# Editing an antibody Fv against DNA polymerase III subunit beta

The starting design was an antibody Fv whose heavy chain (HC) and light chain (LC) sat along an acidic helix of a Chromatiaceae DNA polymerase III subunit beta, or possibly one domain of it. All structures and binding effects here were computed, and none was tested experimentally.

Target sequence: MGAAMTPDSLTLDAARRFLDTVASLYPFRQAWLFGSRARGDARPDSDLDIALLLKGPRGAFIPAKLALDDLAYDVLLETGIHIQPLPLWQDDWDLPETFPNPALIAAIRREGVPL

Starting design, numbered sequentially along each chain: VH: DVQLQESGPSLVKPSQTLSLTCSVTGDSIRRHAWSWIRKFPGNRLEYMGFVNARGKTHYNPSLKSRISITRDTSKNQYYLDLNSVTTEDTATYYCANSRLDYWGQGTLVTVSA VL: DIVLTQSPATLSVTPGNSVSLSCRASQSVSIDLHWYQQKSHESPRLLIKYASTLASGIPSRFSGSGSGTDFTLSINSVETEDFGMYFCQQRSGPISTFGGGTKLEIK

Structure prediction before any mutation:
Amino acid sequence: MGAAMTPDSLTLDAARRFLDTVASLYPFRQAWLFGSRARGDARPDSDLDIALLLKGPRGAFIPAKLALDDLAYDVLLETGIHIQPLPLWQDDWDLPETFPNPALIAAIRREGVPL
Amino acid sequence: DVQLQESGPSLVKPSQTLSLTCSVTGDSIRRHAWSWIRKFPGNRLEYMGFVNARGKTHYNPSLKSRISITRDTSKNQYYLDLNSVTTEDTATYYCANSRLDYWGQGTLVTVSA
Amino acid sequence: DIVLTQSPATLSVTPGNSVSLSCRASQSVSIDLHWYQQKSHESPRLLIKYASTLASGIPSRFSGSGSGTDFTLSINSVETEDFGMYFCQQRSGPISTFGGGTKLEIK
């Protein structure tokens, strides 16, 4: 970040609010910004895609996704920034061939911006 | 168990301000975001806007400078003011939480000369 | 603005038969698409959240599917209490939008 305020400063504030809320309910070891905003080709109204490497044994994806979506909605109401969370567990990260979309894990490894 | 109830006039003249109150019981309005929605006579629903837990508002651009949503946390109420109404603002007005899983019963407001 | 187009506008069905209602978004809303039922003289009731998850207390004859721009609400074996209006809603931005509705009526 340069000295001048950028469009990303408001989205980074939303990401921090989201991650603080998530940490109290779904502890995670790492988060990344990915997708169009990580690549630099996002529109101003693009979603903020955040991958979360959750701690603990692998849980059920759909319940975790929906719980994170509810927390993201609270951030949307507070900030106007829409976050699309993606829960991952260590096995997904370590053995991406077992994940339904292995190319997505590869993209996060290649293009993800640590948060 | 959250309950919401709208109150206010059922008839408003064109060019006046439509003012409604939503009374909330079963939860503190300070803790959540709260919305106004309306349903026009053709069964079309329009999300009007909301006030969030910090008192900050977001409005439907179609209503932009005409709408104001405010709250009084001491009374556990929030309010809708819609300025400069026309007959096209005739609708049933609902208050609801912002997730839209708790709704008031709705109040019909007719705008007529 | 994201426009939601529901079809058909009216659907006539004999109780016991199954129906599908369509909602199409003008741009992707991912799974932030929700379905509501509104019977005459009642407030809307949430049926389906996040495209496919039943809301609490909703009978299993209701189901939802889709993602992105094309979504479907299905009612398996329609009951007489199911007649009324059905609306889809998107929550991608702070201000959500609704579809124009489908009226489900007895044939």
């Amino acid at each position: 970040m340069g000295a001048a305020m950028t469009p990303d400063s408001l989205t980074l504030d939303a990401a921090r609010r989201f991650l603080d809320t998530v940490a109290s309910l779904y502890p995670f070891r790492q988060a990344w910004l990915f997708g169009s905003r990580a690549r630099g080709d996002a529109r101003p109204d693009s979603d903020l895609d955040i991958a979360l490497l959750l701690k603990g044994p692998r849980g059920a994806f759909i319940p975790a996704k929906l719980a994170l979506d509810d927390l993201a909605y609270d951030v949307l109401l507070e900030t106007g920034i829409h976050i699309q969370p993606l829960p991952l567990w260590q096995d997904d990260w370590d053995l991406p061939e077992t994940f339904p979309n292995p190319a997505l894990i590869a993209a996060i490894r290649r293009e993800g911006v640590p948060l | 168990d959250v309950q919401l109830q709208e109150s206010g006039p059922s008839l408003v003249k064109p060019s006046q301000t439509l003012s409604l109150t939503c009374s909330v019981t079963g939860d503190s309005i300070r803790r959540h975001a709260w919305s106004w929605i309306r349903k026009f006579p053709g069964n079309r629903l329009e999300y009007m806007g909301f006030v969030n837990a910090r008192g900050k508002t977001h409005y439907n651009p179609s209503l932009k400078s005409r709408i104001s949503i405010t709250r009084d946390t001491s009374k556990n109420q929030y309010y809708l003011d819609l300025n400069s109404v026309t007959t096209e603002d005739t609708a049933t007005y609902y208050c609801a939480n912002s997730r839209l899983d708790y709704w008031g019963q709705g109040t019909l407001v007719t705008v007529s000369a | 603005d994201i426009v939601l187009t529901q079809s058909p506008a009216t659907l006539s069905v004999t109780p016991g038969n199954s129906v599908s209602l369509s909602c199409r978004a003008s741009q992707s809303v991912s799974i932030d698409l929700h379905w509501y039922q509104q019977k005459s003289h009642e407030s809307p009731r949430l049926l389906i959240k996040y495209a496919s998850t039943l809301a609490s207390g909703i009978p299993s004859r209701f189901s939802g599917s889709g993602s992105g721009t094309d979504f479907t609400l299905s009612i398996n074996s329609v009951e007489t209490e199911d007649f009324g209006m059905y609306f889809c809603q998107q929550r991608s931005g702070p201000i959500s939008t609704f579809g124009g509705g489908t009226k489900l009526e007895i044939k």

At one end of the helix, LC Tyr50 lay against target Leu66 and Asp69. In the middle, HC Arg99 formed salt bridges with target Asp70 and Asp74 and joined LC Arg91 against target Tyr73. At the far end, HC Phe50 and Asn52 met target Leu77, while HC Arg54 paired with target Glu78. Each candidate was compared with the parent sequence, the best design up to that point.

## 1. HC Ser98Gly and LC Ile31Gly

HC Ser98 touched target Leu77 and hydrogen-bonded through its backbone to target Tyr73; LC Ile31 grazed target Leu66 and Asp69. With both glycines, the modeled complex seemed more tightly bound, and this became the parent sequence.

The glycines touched little, but HC Ala33 reached target Leu77, the HC Ala53 backbone bonded to target Glu78, and LC Lys49 paired with target Asp70. Removing either side chain may have let neighbors settle closer.

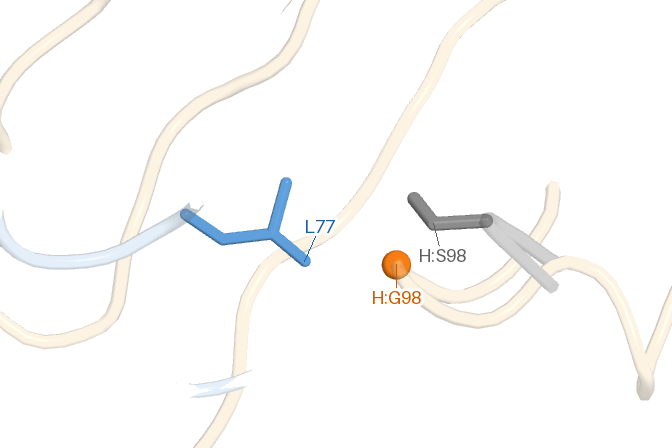
HC Ser98Gly beside target Leu77, with the old side chain gray, the new residue orange and the target blue. Only one of the repeated predictions is pictured each time, with dashes for its possible hydrogen bonds; the description keeps to bonds found in a majority of the models.

## 2. HC Asn52Tyr and Ala53His, LC Ser92Ile and Gly93Trp

HC Asn52 hydrogen-bonded to the backbone of target Leu77 and Glu78, and HC Ala53 also bonded to that glutamate. Both LC residues brushed target Leu76. Predicted binding under these edits was severely impaired.

No reliable pose emerged. Four larger side chains may have crowded the interface.

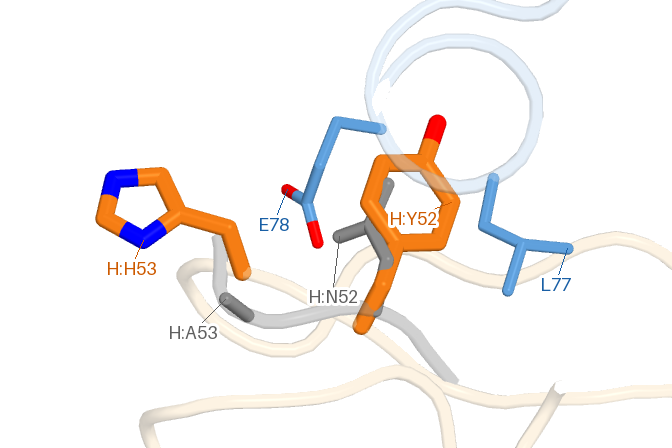
HC Asn52Tyr and Ala53His, overlaid on the parent pose near target Leu77 and Glu78.

## 3. HC Asn52Tyr, Ala53Arg and Gly98Val, LC Arg91Tyr

HC Asn52 and Ala53 held the helix end, HC Gly98 skimmed target Tyr73 and Leu77, and LC Arg91 engaged target Asp70 and Tyr73. This variant's computed affinity fell far below that of the parent sequence.

The binder could not be placed with confidence. Added bulk and lost polar bonds were both plausible causes.

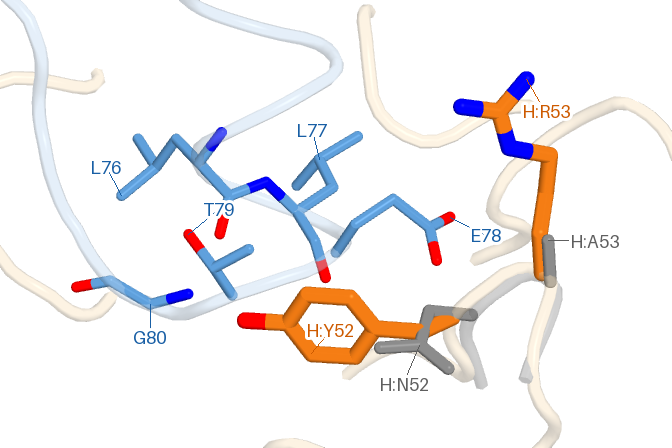
HC Asn52Tyr and Ala53Arg, overlaid on the parent pose near target Leu76 through Gly80.

## 4. HC Ala53Tyr and LC Thr53Leu

The HC Ala53 backbone bonded to target Glu78, and LC Thr53 rested on target Leu66. The edited binder was predicted to underperform the parent sequence.

HC Tyr53 lay against target Arg17 and Glu78, hydrogen-bonding to the arginine but losing the backbone bond. LC Leu53 kept the existing contact. The new interactions perhaps failed to repay the cost of fitting larger residues.

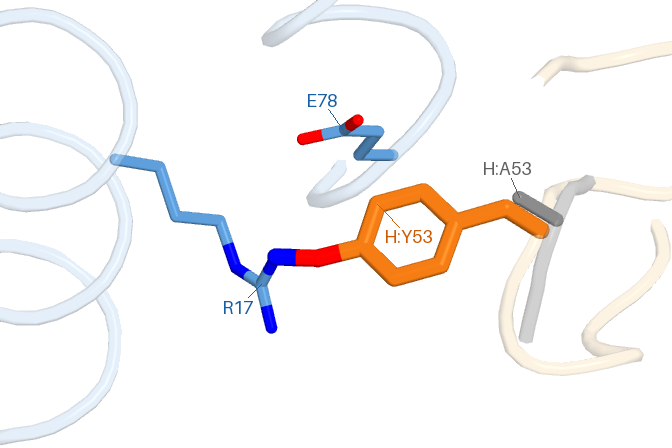
HC Ala53Tyr with target Arg17 and Glu78.

## 5. LC Pro94Arg

LC Pro94 sat against target Leu76. Once edited, the binder was expected to grip about as tightly as the parent sequence, which was retained.

The pose shifted, and the arginine formed a salt bridge with Asp45 in a target loop. Meanwhile, LC Lys49 lost target Asp70 and HC Ala53 lost target Glu78, so gains and losses apparently canceled.

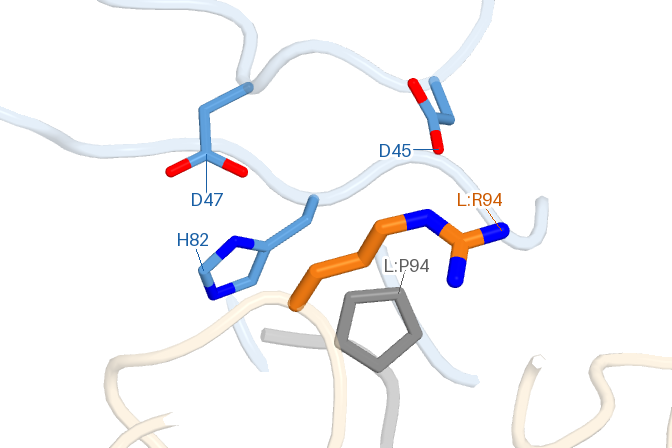
LC Pro94Arg near target Asp45, Asp47 and His82, with the old binder overlaid on the new pose.

## 6. LC Ser30Glu

LC Ser30 had no lasting target contact. With glutamate there, the modeled complex seemed more loosely bound.

The glutamate found no partner either, and HC Asn52, HC Ala53 and LC Lys49 each lost a polar contact, despite gains elsewhere. An unpaired negative charge may have been unfavorable near this acidic helix.

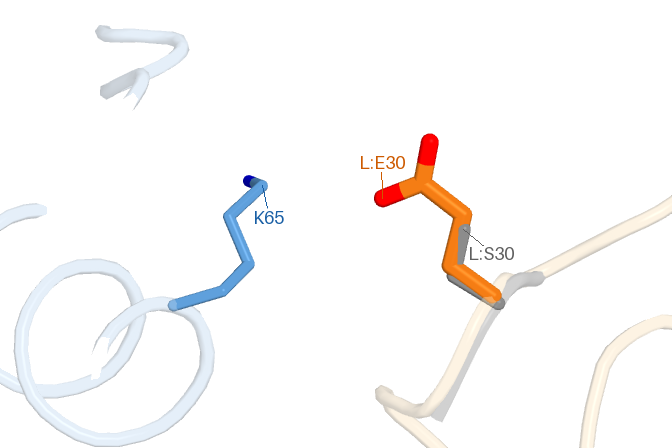
LC Ser30Glu near target Lys65, with the old binder overlaid on the new pose.

## 7. HC Phe50Lys

The HC Phe50 ring pressed against target Leu77. Predicted binding under this edit was greatly impaired.

No dependable pose remained. Lysine probably put a charge where the target leucine needed a nonpolar neighbor, and burying a charge without a partner is costly.

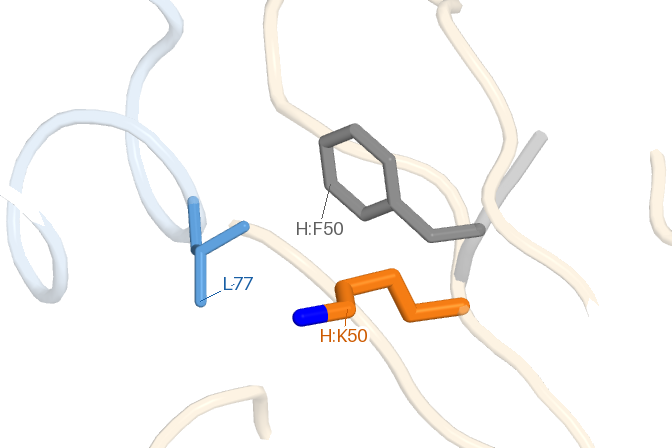
HC Phe50Lys beside target Leu77.

## 8. LC Arg91Lys

LC Arg91 paired with target Asp70 and leaned on target Tyr73. The variant's computed affinity decreased relative to the parent sequence.

Lysine kept the tyrosine contact without the salt bridge, and several hydrogen bonds elsewhere disappeared. Charge alone seemed insufficient; arginine's broad, flat tip may fit better beside the ring.

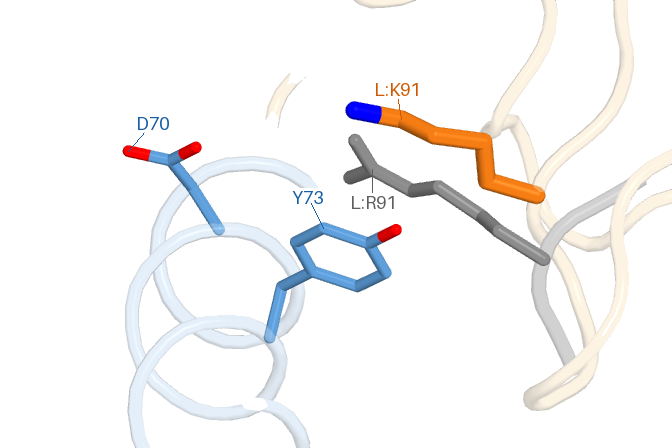
LC Arg91Lys with target Asp70 and Tyr73.

## 9. HC Asn52Phe

HC Asn52 bonded to the backbone of target Leu77 and Glu78. The binder with phenylalanine was predicted to underperform the parent sequence.

The ring met target Leu76, Leu77 and Gly80 in a shifted pose, and neighboring HC residues formed new backbone bonds. However, the asparagine's bonds vanished, along with LC bonds to target Asp69 and Asp70. A small amide probably suited the exposed backbone at the helix end better.

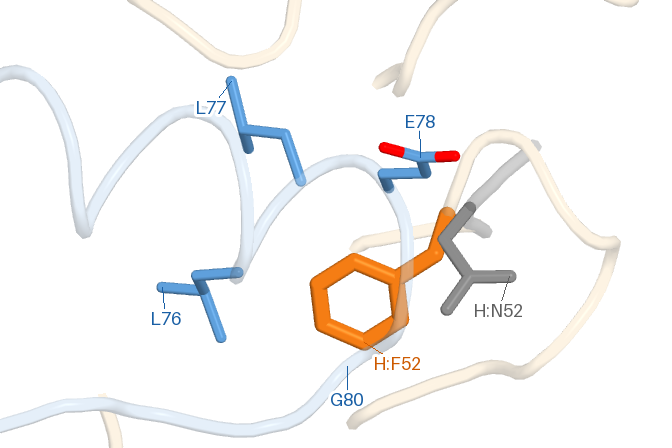
HC Asn52Phe near target Leu76, Leu77, Glu78 and Gly80, with the old binder overlaid on the new pose.

## 10. LC Gly93Thr

LC Gly93 only brushed target Leu76. Once edited, the binder was expected to grip more tightly, and it became the parent sequence.

Threonine touched that leucine just as lightly, so the contacts did not explain the gain. Replacing a flexible glycine may have steadied the loop.

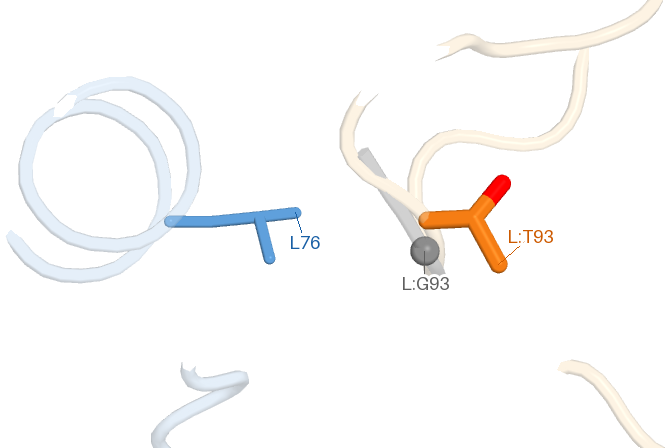
LC Gly93Thr beside target Leu76.

## 11. HC Asn52Tyr, LC Tyr50Ser, Arg91Gln and Ser92Phe

HC Asn52 held the helix end, and LC Tyr50 engaged target Leu66, Asp69 and Asp70. LC Arg91 met target Tyr73, while LC Ser92 grazed target Leu76 and His82. With all four edits, the modeled complex seemed far more loosely bound.

Its pose was uncertain. Several anchors had changed together, so no single edit could be blamed.

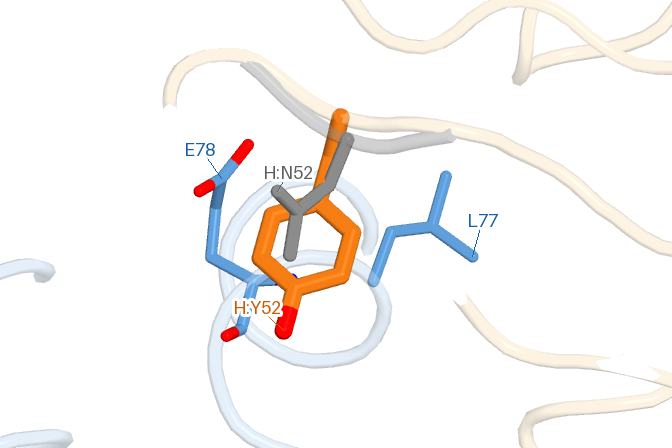
HC Asn52Tyr, overlaid on the parent pose near target Leu77 and Glu78.

## 12. HC Gly98Val and LC Pro94Trp

The HC Gly98 backbone now bonded to target Tyr73, and LC Pro94 touched target Leu76. Predicted binding under this pair was sharply impaired.

No convincing placement was found. Branched valine might have distorted its loop, or tryptophan might have lacked room.

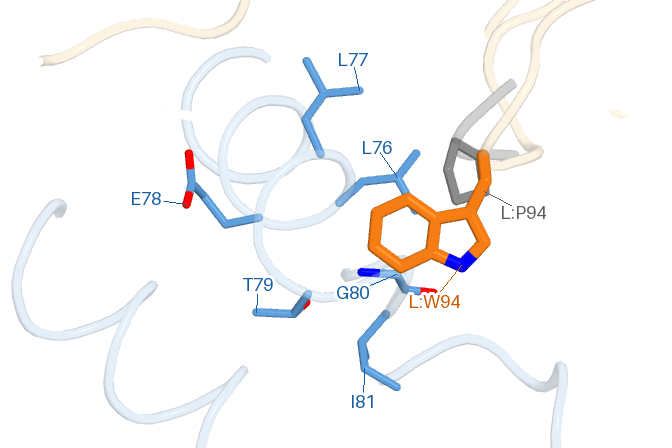
LC Pro94Trp, overlaid on the parent pose near target Leu76 through Ile81.

## 13. HC Phe50Ile and Gly98Ser, LC Ser30Thr and Arg91Ile

HC Phe50 met target Leu77, HC Gly98 and LC Arg91 engaged target Tyr73, and LC Ser30 skimmed target Gln84. The variant's computed affinity dropped below that of the parent sequence.

Each position kept its partner, and LC Thr30 added a hydrogen bond to target Gln84. HC Lys56 and His58 also gained bonds, but HC Ala33 lost target Leu77 and HC Asn52 lost target Glu78. The rearranged helix-end contacts may have fitted less well.

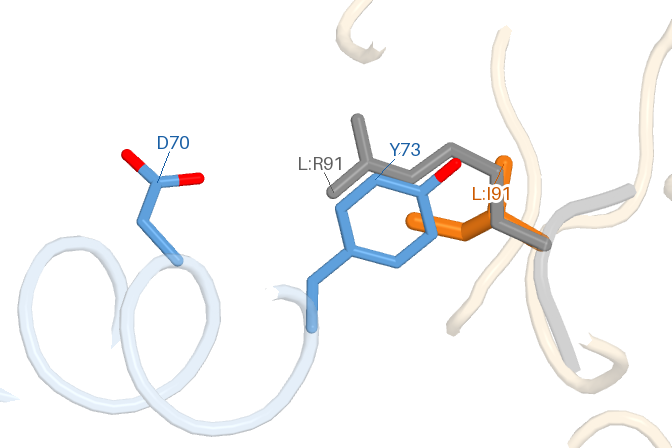
LC Arg91Ile with target Asp70 and Tyr73.

## 14. HC Arg99Asp and LC Ser92Gln

HC Arg99 bridged target Asp70 and Asp74 and lay against target Tyr73; LC Ser92 grazed target Leu76 and His82. The edited binder was predicted to underperform the parent sequence by a wide margin.

HC Asp99 lost both salt bridges and faced the like charge of target Asp74. LC Gln92 bonded to target Asp47 and touched target His82. Charge reversal was the likelier cause, although it was not tested alone.

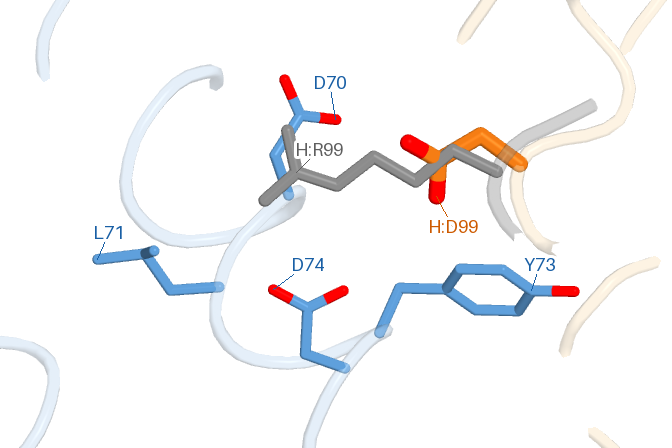
HC Arg99Asp with target Asp70, Leu71, Tyr73 and Asp74.

## 15. LC Tyr50Phe and Thr53Ser

Both original residues rested on target Leu66, and the tyrosine hydrogen-bonded to target Asp69 and Asp70. Once edited, the binder was expected to grip about as tightly as the parent sequence, which stayed unchanged.

LC Phe50 lost the hydrogen bonds but covered all three target residues, while LC Ser53 made only slight contact. LC Arg91 gained a salt bridge to target Asp70, and LC Asp32 lost its bond to target His82. The ring may have mattered more than its hydroxyl.

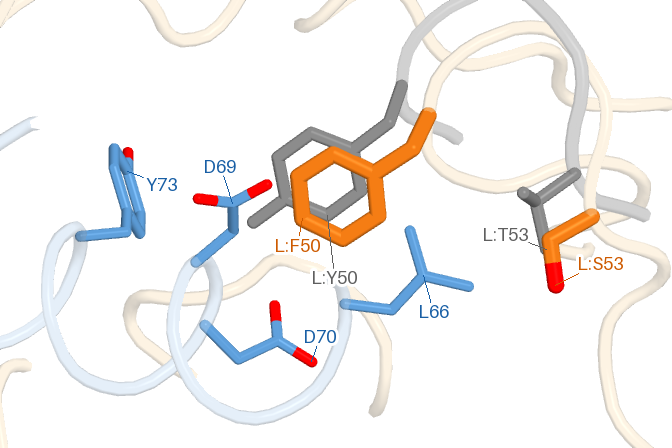
LC Tyr50Phe and Thr53Ser with target Leu66, Asp69, Asp70 and Tyr73.

## 16. HC His58Leu, LC Ser30Glu, Ser92Ala and Pro94Arg

HC His58 had no persistent contact. LC Ser30 skimmed target Gln84, LC Ser92 grazed target Leu76 and His82, and LC Pro94 rested on target Leu76. With these edits, the modeled complex seemed more tightly bound, and all four entered the parent sequence.

In a shifted pose, LC Glu30 formed a salt bridge with target Lys65, despite lying near target Asp69. The LC Ala92 backbone bonded to target Gln84, LC Arg94 lay against target Asp45 and His82, and HC Leu58 brushed target Leu76 and Gly80.

Alone in an earlier parent sequence, LC Ser30Glu had been unfavorable and LC Pro94Arg neutral. The shift perhaps gave the glutamate its missing partner, but no edit could be credited individually.

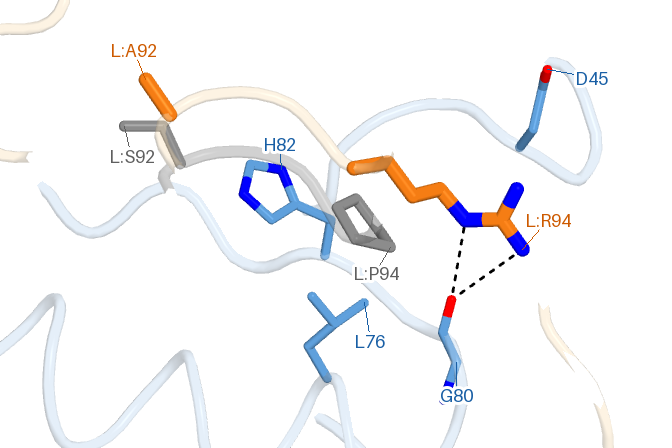
LC Pro94Arg and Ser92Ala near target Asp45, Leu76, Gly80 and His82, with the old binder overlaid on the new pose.

## 17. HC Phe50Leu and LC Tyr50Ser

HC Phe50 now covered target Leu76 and Leu77, while LC Tyr50 engaged target Leu66 and Asp70. Predicted binding under these edits was impaired.

HC Leu50 scarcely reached target Leu77, and LC Ser50 only grazed target Leu66. The smaller side chains probably left gaps, though their separate costs were unresolved.

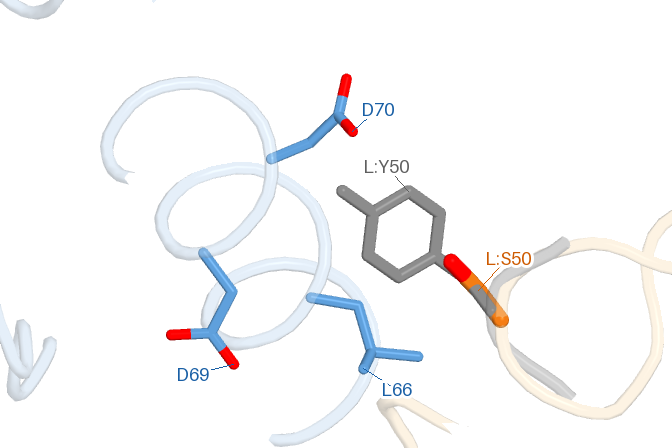
LC Tyr50Ser with target Leu66, Asp69 and Asp70.

## 18. HC Arg54Lys

HC Arg54 paired with target Asp13 while sitting near the positive target Arg17. The variant's computed affinity roughly matched that of the parent sequence, and the edit was not kept.

Lysine lost the salt bridge and remained near the like charge, suggesting that this bridge contributed little.

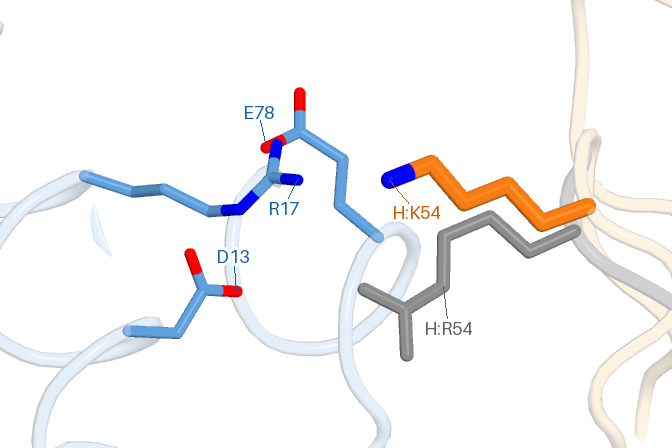
HC Arg54Lys with target Asp13, Arg17 and Glu78.

## What the predictions favored

Candidate 16 was the best design overall, with predicted binding far better than the start. It carried HC His58Leu and Ser98Gly, plus LC Ser30Glu, Ile31Gly, Ser92Ala, Gly93Thr and Pro94Arg.

Final design: VH: DVQLQESGPSLVKPSQTLSLTCSVTGDSIRRHAWSWIRKFPGNRLEYMGFVNARGKTLYNPSLKSRISITRDTSKNQYYLDLNSVTTEDTATYYCANGRLDYWGQGTLVTVSA VL: DIVLTQSPATLSVTPGNSVSLSCRASQSVEGDLHWYQQKSHESPRLLIKYASTLASGIPSRFSGSGSGTDFTLSINSVETEDFGMYFCQQRATRISTFGGGTKLEIK

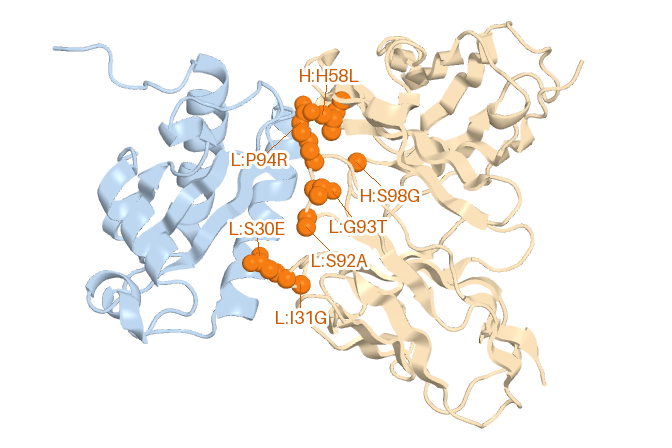
The final complex, with the target pale blue, the binder pale orange and side chains that differ from the start as orange spheres.

At the center of the helix, the predictions favored two arginines: HC Arg99 for target Asp70 and Asp74, and LC Arg91 against target Tyr73. Aromatic rings flanked them, with HC Phe50 on target Leu76 and Leu77, and tyrosine or perhaps phenylalanine at LC 50 on target Leu66. The small, polar HC Asn52 held the backbone at the helix end.

Around these anchors, the predictions favored threonine at LC 93 and, within combined edits, small residues at HC 98, LC 31 and LC 92. LC Glu30 and Arg94 were favored only as part of a combination that brought them against target Lys65 and Asp45, respectively.

The predictions argued against a charge at HC 50, a ring at HC 52, lysine at LC 91 and, probably, an acid at HC 99. They also disfavored removing both flanking rings or adding several bulky residues near the helix end.